The binder covered a patch made mostly of loops on a ubiquitin-like domain-containing protein from Mesangiospermae, a group of flowering plants. One stretch of this surface offered a lysine, a tryptophan and tyrosines, and another offered acidic residues, a further tyrosine and a histidine.

Target sequence: MIEVVLNDRLGKKVRVKCNDDDTIGDLKKLVAAQTGTRADKIRIQKWYTIYKDHITLKDYEIHDGMGLELYYN

Starting nanobody, numbered sequentially along the chain: AVQLQASGGGFVQPGGSLRLSCAASGFTFGNLYAGWFRQAPGKEREFVSSITWGYSVTNYADSVKGRFTISRDNSKNTVYLQMNSLRAEDTATYYCAKLVEDYYGNEEEYWGQGTQVTVSS

The predicted pose of the binder on its target:
Amino acid sequence: MIEVVLNDRLGKKVRVKCNDDDTIGDLKKLVAAQTGTRADKIRIQKWYTIYKDHITLKDYEIHDGMGLELYYN
Amino acid sequence: AVQLQASGGGFVQPGGSLRLSCAASGFTFGNLYAGWFRQAPGKEREFVSSITWGYSVTNYADSVKGRFTISRDNSKNTVYLQMNSLRAEDTATYYCAKLVEDYYGNEEEYWGQGTQVTVSS
Repeated sequence: MIEVVLNDRLGKKVRVKCNDDDTIGDLKKLVAAQTGTRADKIRIQKWYTIYKDHITLKDYEIHDGMGLELYYN
Repeated sequence: AVQLQASGGGFVQPGGSLRLSCAASGFTFGNLYAGWFRQAPGKEREFVSSITWGYSVTNYADSVKGRFTISRDNSKNTVYLQMNSLRAEDTATYYCAKLVEDYYGNEEEYWGQGTQVTVSS
């Protein structure tokens, strides 16, 4: 169980509890449920890497408390 | 504070190779990414490549994909950029940078001094 912090373009933080073996796609579904948006309208990235849906948080080396960049399409 | 020292630039003919090094020193609470950037005179600085702390994820600008390889050696706290098949358009000052976390989870970017790469016949 880890918590990630997603920061949107307006500076709003969305904190999501998840598992490091969840995929980015799974994370998008959790974010969508928490924000009232659609998972397929969500892009998650960090620095210069746009995270792909089928890769796990662990494989992207996402750790507890890590901040991620959140965009809505 | 983190200090970055980039080296390995020089003059090279088109088609040649260079290896850049970026040695890091100083304390951090957490390491996230390291990367290489470049800036040619009169142009904006552009992204070249990045690598995660654990080496699992690399990223490259399209213009260098297949020619440049980023790597890390954690025992030396050093990031490398192997540049092959160099072209005139690769001429630039190359900068290394590191994204880290502080104690409170705030992110900080640190930048090294540039090293000049000149590709000309």

Target Trp47 was surrounded by binder Tyr33, Phe37, Ser50, Ala97, Leu99 and Glu109, while the binder's CDR2 loop hydrogen-bonded to target Glu61. All structures and binding changes were predicted by computer, and none was measured in the laboratory. Each variant was made from the best design so far, called the parent, and compared with it.

## Variant 1: E109W

E109W, in CDR3, was predicted to be severely damaging. Binder Glu109 had hydrogen-bonded to target Trp47, and the variant could not be placed reliably on the target. A carboxylate can accept a hydrogen bond from an indole NH, a role that bulky tryptophan probably could not fill.

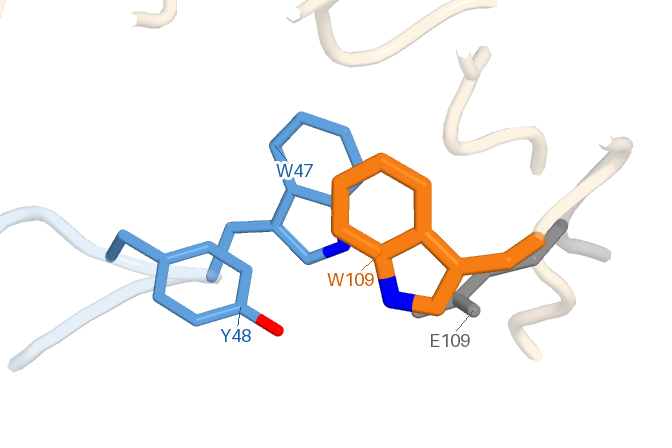
E109W, laid onto the parent's pose, with the old side chain gray, the new one orange, and target Trp47 and Tyr48 blue. In every panel, a dashed line is a polar contact in that particular model; the description keeps to bonds found in a majority of the models.

## Variant 2: E101D

E101D, also in CDR3, was predicted to be tolerated, with no gain to carry forward. Aspartate hydrogen-bonded to target His63 as glutamate had, suggesting that either length of acidic side chain could reach.

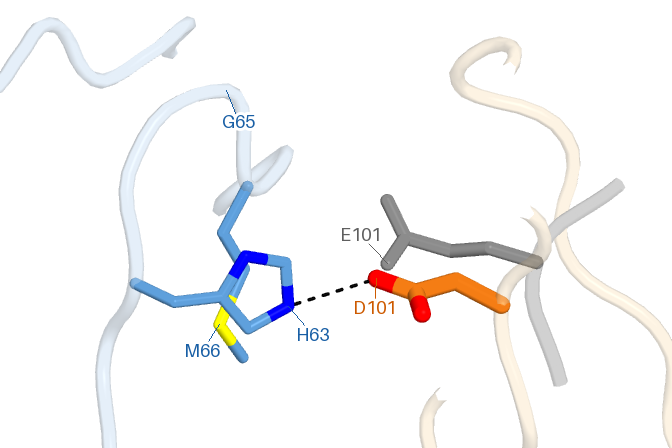
E101D with target His63, Gly65 and Met66.

## Variant 3: Y33V

The modelled interaction got much weaker with Y33V in CDR1. Binder Tyr33 had rested against target Lys46 and Trp47 and hydrogen-bonded to target Tyr51. Valine gave no dependable complex, plausibly because it lacks both the ring and the hydroxyl.

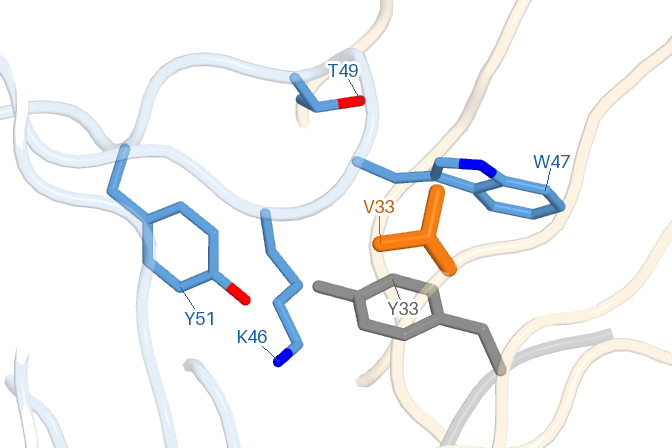
Y33V with target Lys46, Trp47 and Tyr51.

## Variant 4: V57M

V57M, in CDR2, was predicted to improve binding, and this variant became the parent. Valine had touched only target Tyr60, whereas methionine also reached target Ile55 and Asp59. Its longer, flexible chain probably followed the surface more closely. Binder Thr52 also gained packing against target Glu61.

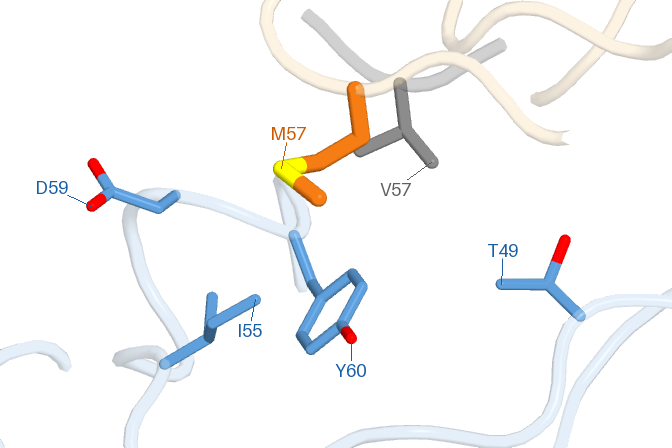
V57M with target Ile55, Asp59 and Tyr60.

## Variant 5: A34S

A34S, in CDR1, left predicted binding about the same and was not kept. Both alanine and serine only grazed target Trp47, so the added hydroxyl apparently had little to contribute.

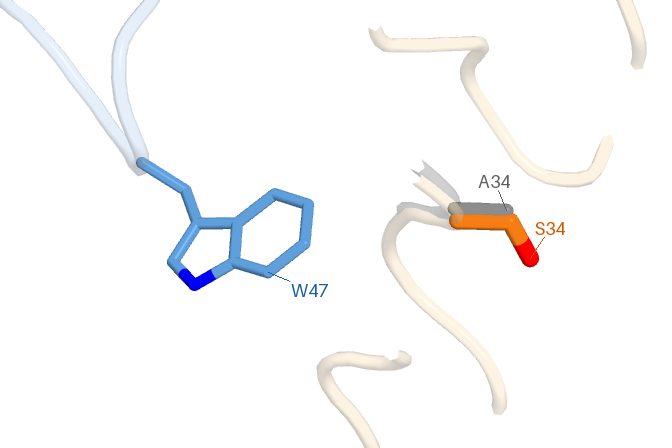
A34S beside target Trp47.

## Variant 6: Y55N

The CDR2 variant Y55N was expected to be a weaker binder. Asparagine kept the backbone hydrogen bond to target Glu61, packed against that residue and bonded to the backbone of target Asp59. However, binder Thr52 lost its hold on target Glu61, and binder Met57 lost contact with target Asp59. These neighbouring losses may have outweighed the local gains.

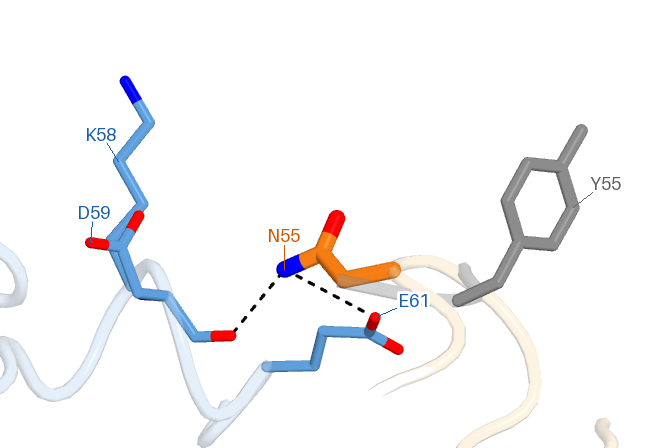
Y55N with target Lys58, Asp59 and Glu61.

## Variant 7: W53K

W53K, in CDR2, was predicted to be neutral, and the parent stayed. Both residues hydrogen-bonded to target Glu61 through the backbone, a kind of contact that can survive a very different side chain.

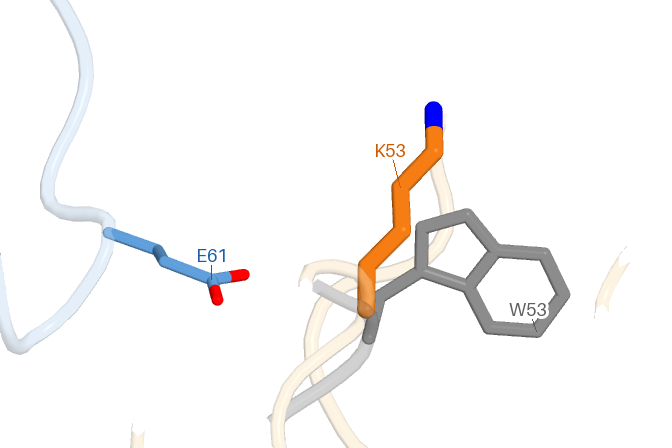
W53K beside target Glu61.

## Variant 8: G35T

G35T, in CDR1, was predicted to impair binding greatly. Binder Gly35 had only brushed target Trp47, yet threonine left the binding mode uncertain. Glycine probably made room for the target's ring, which a branched side chain would crowd.

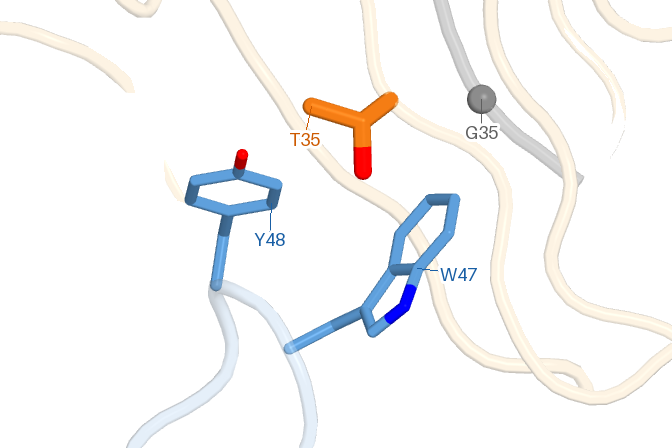
G35T with target Trp47 and Tyr48.

## Variant 9: W53G

W53G was predicted to be advantageous and joined V57M in the parent. The backbone hydrogen bond to target Glu61 was unchanged, so the contacts did not explain the gain. Since lysine had made no difference, the benefit may have come from glycine's backbone freedom rather than simply from removing tryptophan.

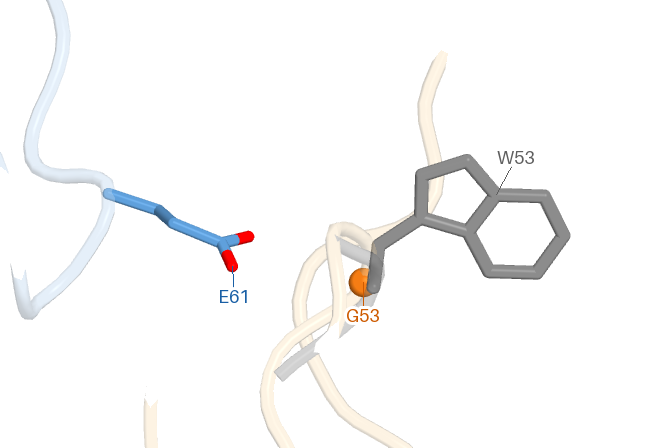
W53G beside target Glu61.

## Variant 10: Y33W

The Y33W variant was expected to be a far weaker binder. No reliable arrangement replaced tyrosine's contacts with target Lys46, Trp47 and Tyr51. Aromatic character alone seemed insufficient, as tryptophan is larger and has no equivalent hydroxyl.

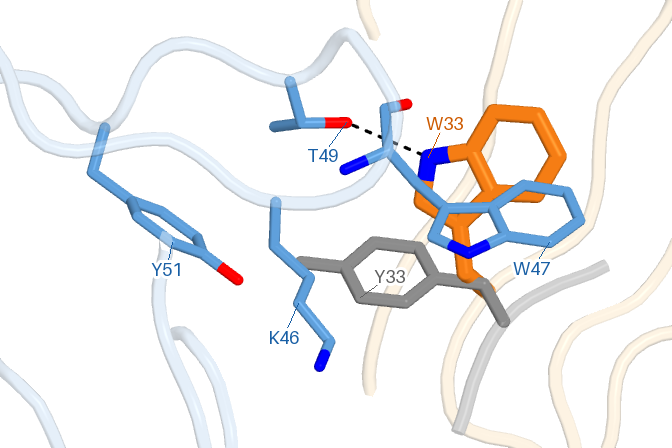
Y33W with target Lys46, Trp47 and Tyr51.

## Variant 11: L99Y

With L99Y in CDR3, the modelled interaction weakened sharply. Binder Leu99 had lain against target Trp47, but tyrosine yielded no convincing complex. Its longer, rigid side chain may not have fitted beside the target's indole.

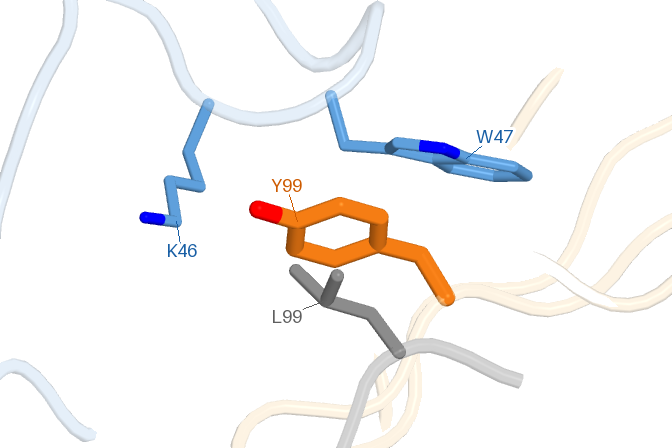
L99Y with target Lys46 and Trp47.

## Variant 12: G54V

G54V, in CDR2, was predicted to impair binding. Valine retained the backbone hydrogen bond to target Glu61 and added packing there, while binder Tyr55 gained contact with target Asp59 and Glu61. But binder Ser56 lost its side-chain hydrogen bond and packing with target Glu61, suggesting that the added bulk disturbed a more valuable polar arrangement.

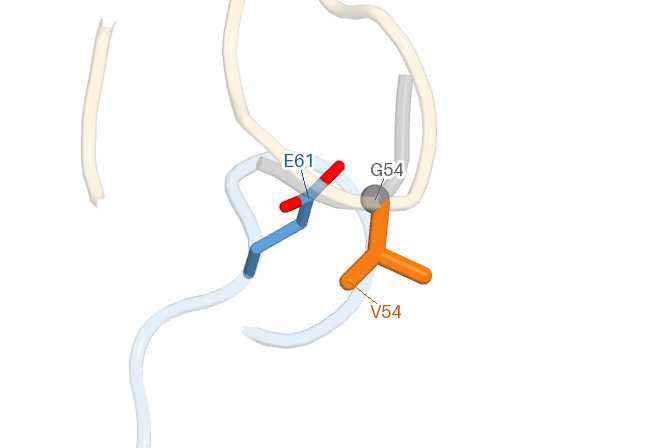
G54V beside target Glu61.

## Variant 13: T52W

T52W, in CDR2, was predicted to be highly damaging. Binder Thr52 had both hydrogen-bonded to and packed against target Glu61. With tryptophan the binder had no trustworthy placement, probably because the large ring could not fit where the loop held the glutamate.

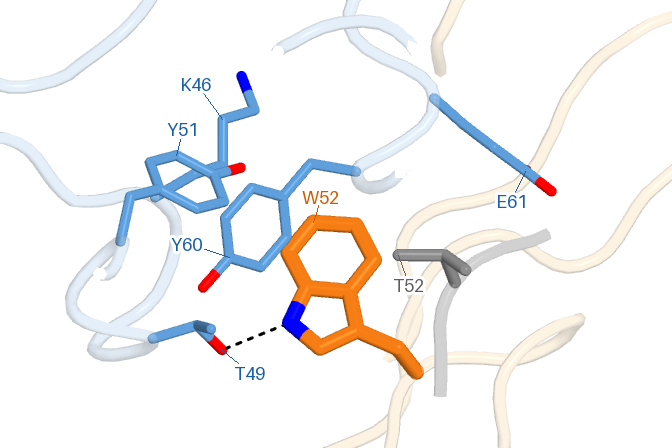
T52W with target Tyr51, Tyr60 and Glu61.

## Variant 14: M57I

The modelled interaction got weaker with M57I. Isoleucine still touched target Ile55, Asp59 and Tyr60. Binder Tyr55 gained packing on target Asp59, and binder Thr58 a backbone hydrogen bond to target Lys52. However, binder Ser50 lost contact with target Trp47, and binder Thr52 with target Glu61. Branching near the backbone, shared with valine, may have suited the loop less well.

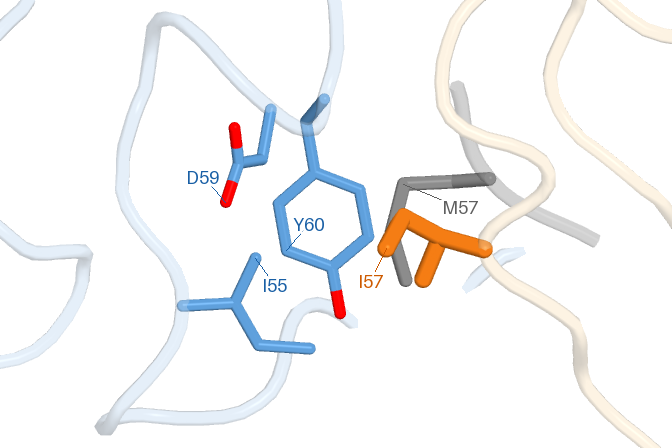
M57I with target Ile55, Asp59 and Tyr60.

## Variant 15: T52N

The T52N variant was expected to be a weaker binder. Asparagine preserved a hydrogen bond to target Glu61 but not threonine's packing, and binder Ser56 lost all its contacts with that glutamate. The position apparently needed threonine's compact shape as well as its polarity.

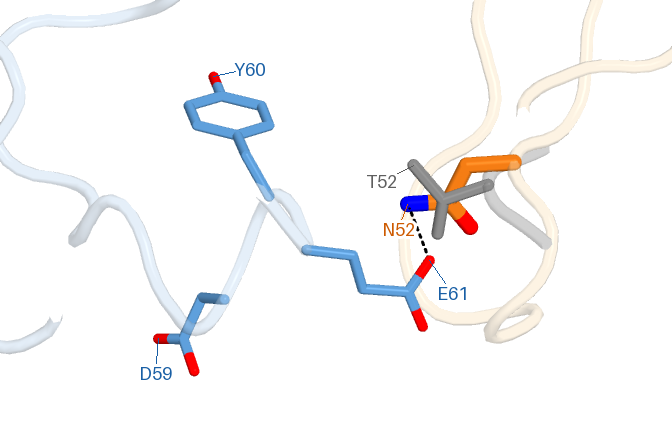
T52N with target Asp59, Tyr60 and Glu61.

## Variant 16: M57R

M57R was predicted to impair binding severely. Methionine's packing against target Ile55, Asp59 and Tyr60 gave way to an ill-defined complex. Despite the nearby aspartate, this partly hydrophobic surface probably could not accommodate a bulky charged group.

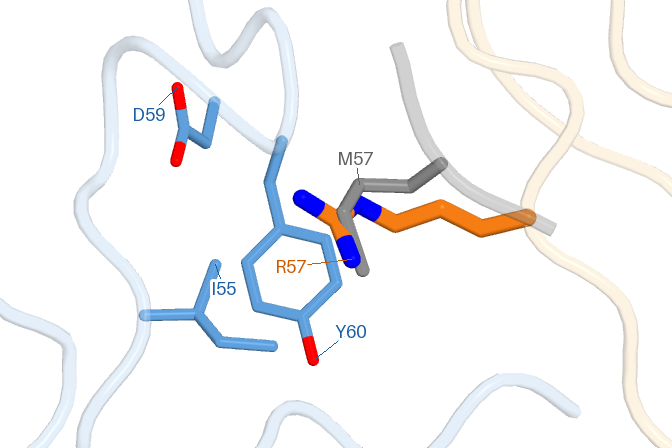
M57R with target Ile55, Asp59 and Tyr60.

## Variant 17: G30R

The modelled interaction got much stronger with G30R in CDR1, which joined W53G and V57M in the parent. Binder Gly30 had made no consistent target contact, whereas arginine hydrogen-bonded to target His63 and lay against it. Its long reach and flat guanidinium group probably let it extend the interface without displacing existing contacts.

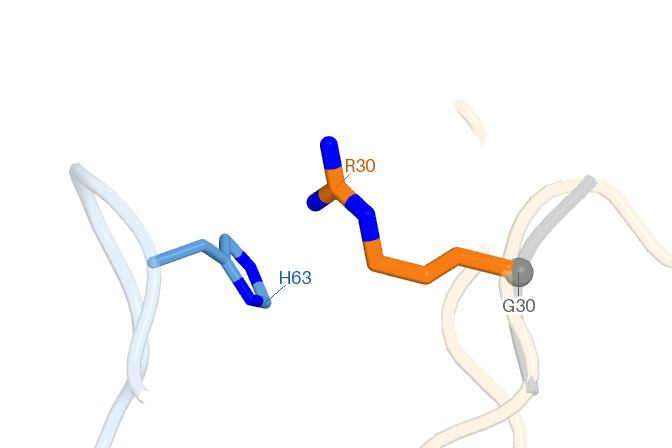
G30R beside target His63.

## Variant 18: S50V

S50V, in CDR2, was predicted to be very damaging. Binder Ser50 had sat against target Trp47, and with valine no credible binding mode emerged. Although valine is more hydrophobic, its branched shape may have overfilled the space beside the ring.

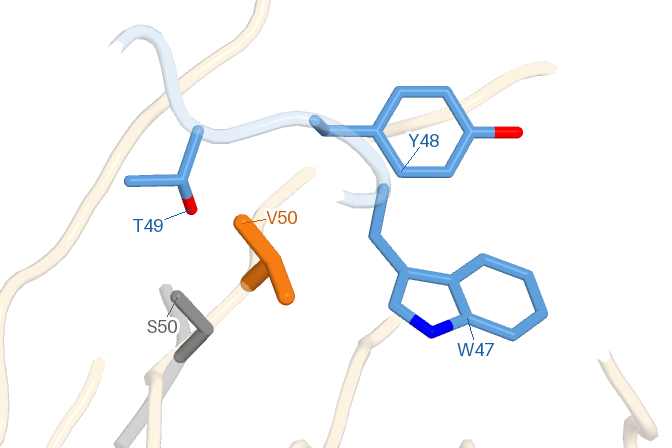
S50V with target Trp47, Tyr48 and Thr49.

## Variant 19: Y33M

The Y33M variant was expected to be a much weaker binder. Methionine packed against target Lys46, Trp47, Thr49 and Tyr51 but lacked the hydrogen bond to the last of these. Binder Ser50 gained a hydrogen bond to target Thr49, while target Glu61 lost packing from binder Thr52 and a backbone bond from binder Tyr55. Together with valine and tryptophan, this suggested that tyrosine's combination of shape and hydroxyl mattered.

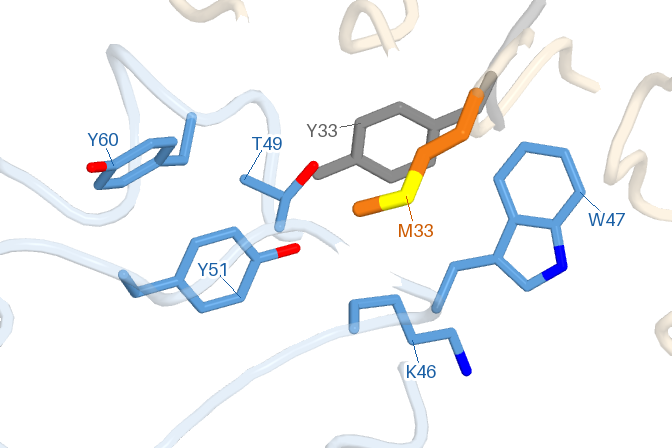
Y33M with target Lys46, Trp47, Thr49 and Tyr51.

## The resulting design

The best design was variant 17, carrying G30R, W53G and V57M, and it was expected to be a far stronger binder than the starting nanobody. Its interface was modelled with confidence, although binder Met57 now touched only target Tyr60.

Final sequence: AVQLQASGGGFVQPGGSLRLSCAASGFTFRNLYAGWFRQAPGKEREFVSSITGGYSMTNYADSVKGRFTISRDNSKNTVYLQMNSLRAEDTATYYCAKLVEDYYGNEEEYWGQGTQVTVSS

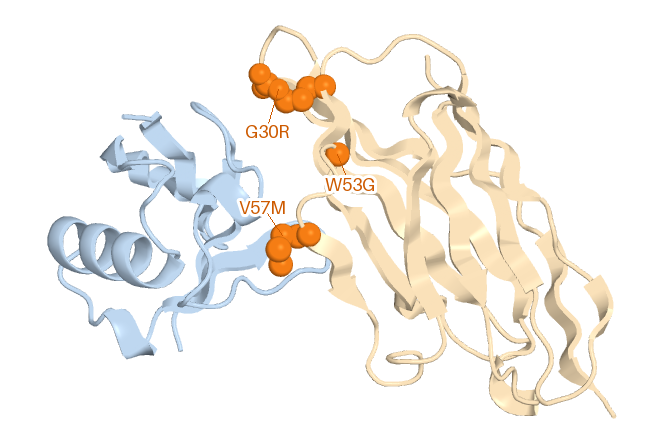
The final complex, with the target pale blue, the binder pale orange and the side chains that differ from the start as orange spheres.

## What the predictions favored

Around target Trp47, the predictions favored a closely fitted pocket. Binder Tyr33 and Leu99 supplied packing, Glu109 a hydrogen-bond acceptor, and the small Gly35 and Ser50 apparently left room. Tyr33 also bonded to target Tyr51 and tolerated none of its replacements. Binder Phe37, Phe47, Asn59, Ala97 and Glu107, the last in a salt bridge with target Lys46, contacted the same stretch but were not varied.

At target Glu61, they favored backbone hydrogen bonds from CDR2, supported by the small hydroxyl-bearing binder residues Thr52 and Ser56, with glycines at 53 and 54. Flexible, nonpolar methionine was preferred at binder position 57, against target Tyr60. Target His63 was best served by a long hydrogen-bond donor, binder Arg30, while either acid had been acceptable at binder position 101.

The predictions disfavored extra bulk around target Trp47, branched or positively charged residues at binder position 57, and mutations that added contacts at the expense of the hydrogen bonds to target Glu61.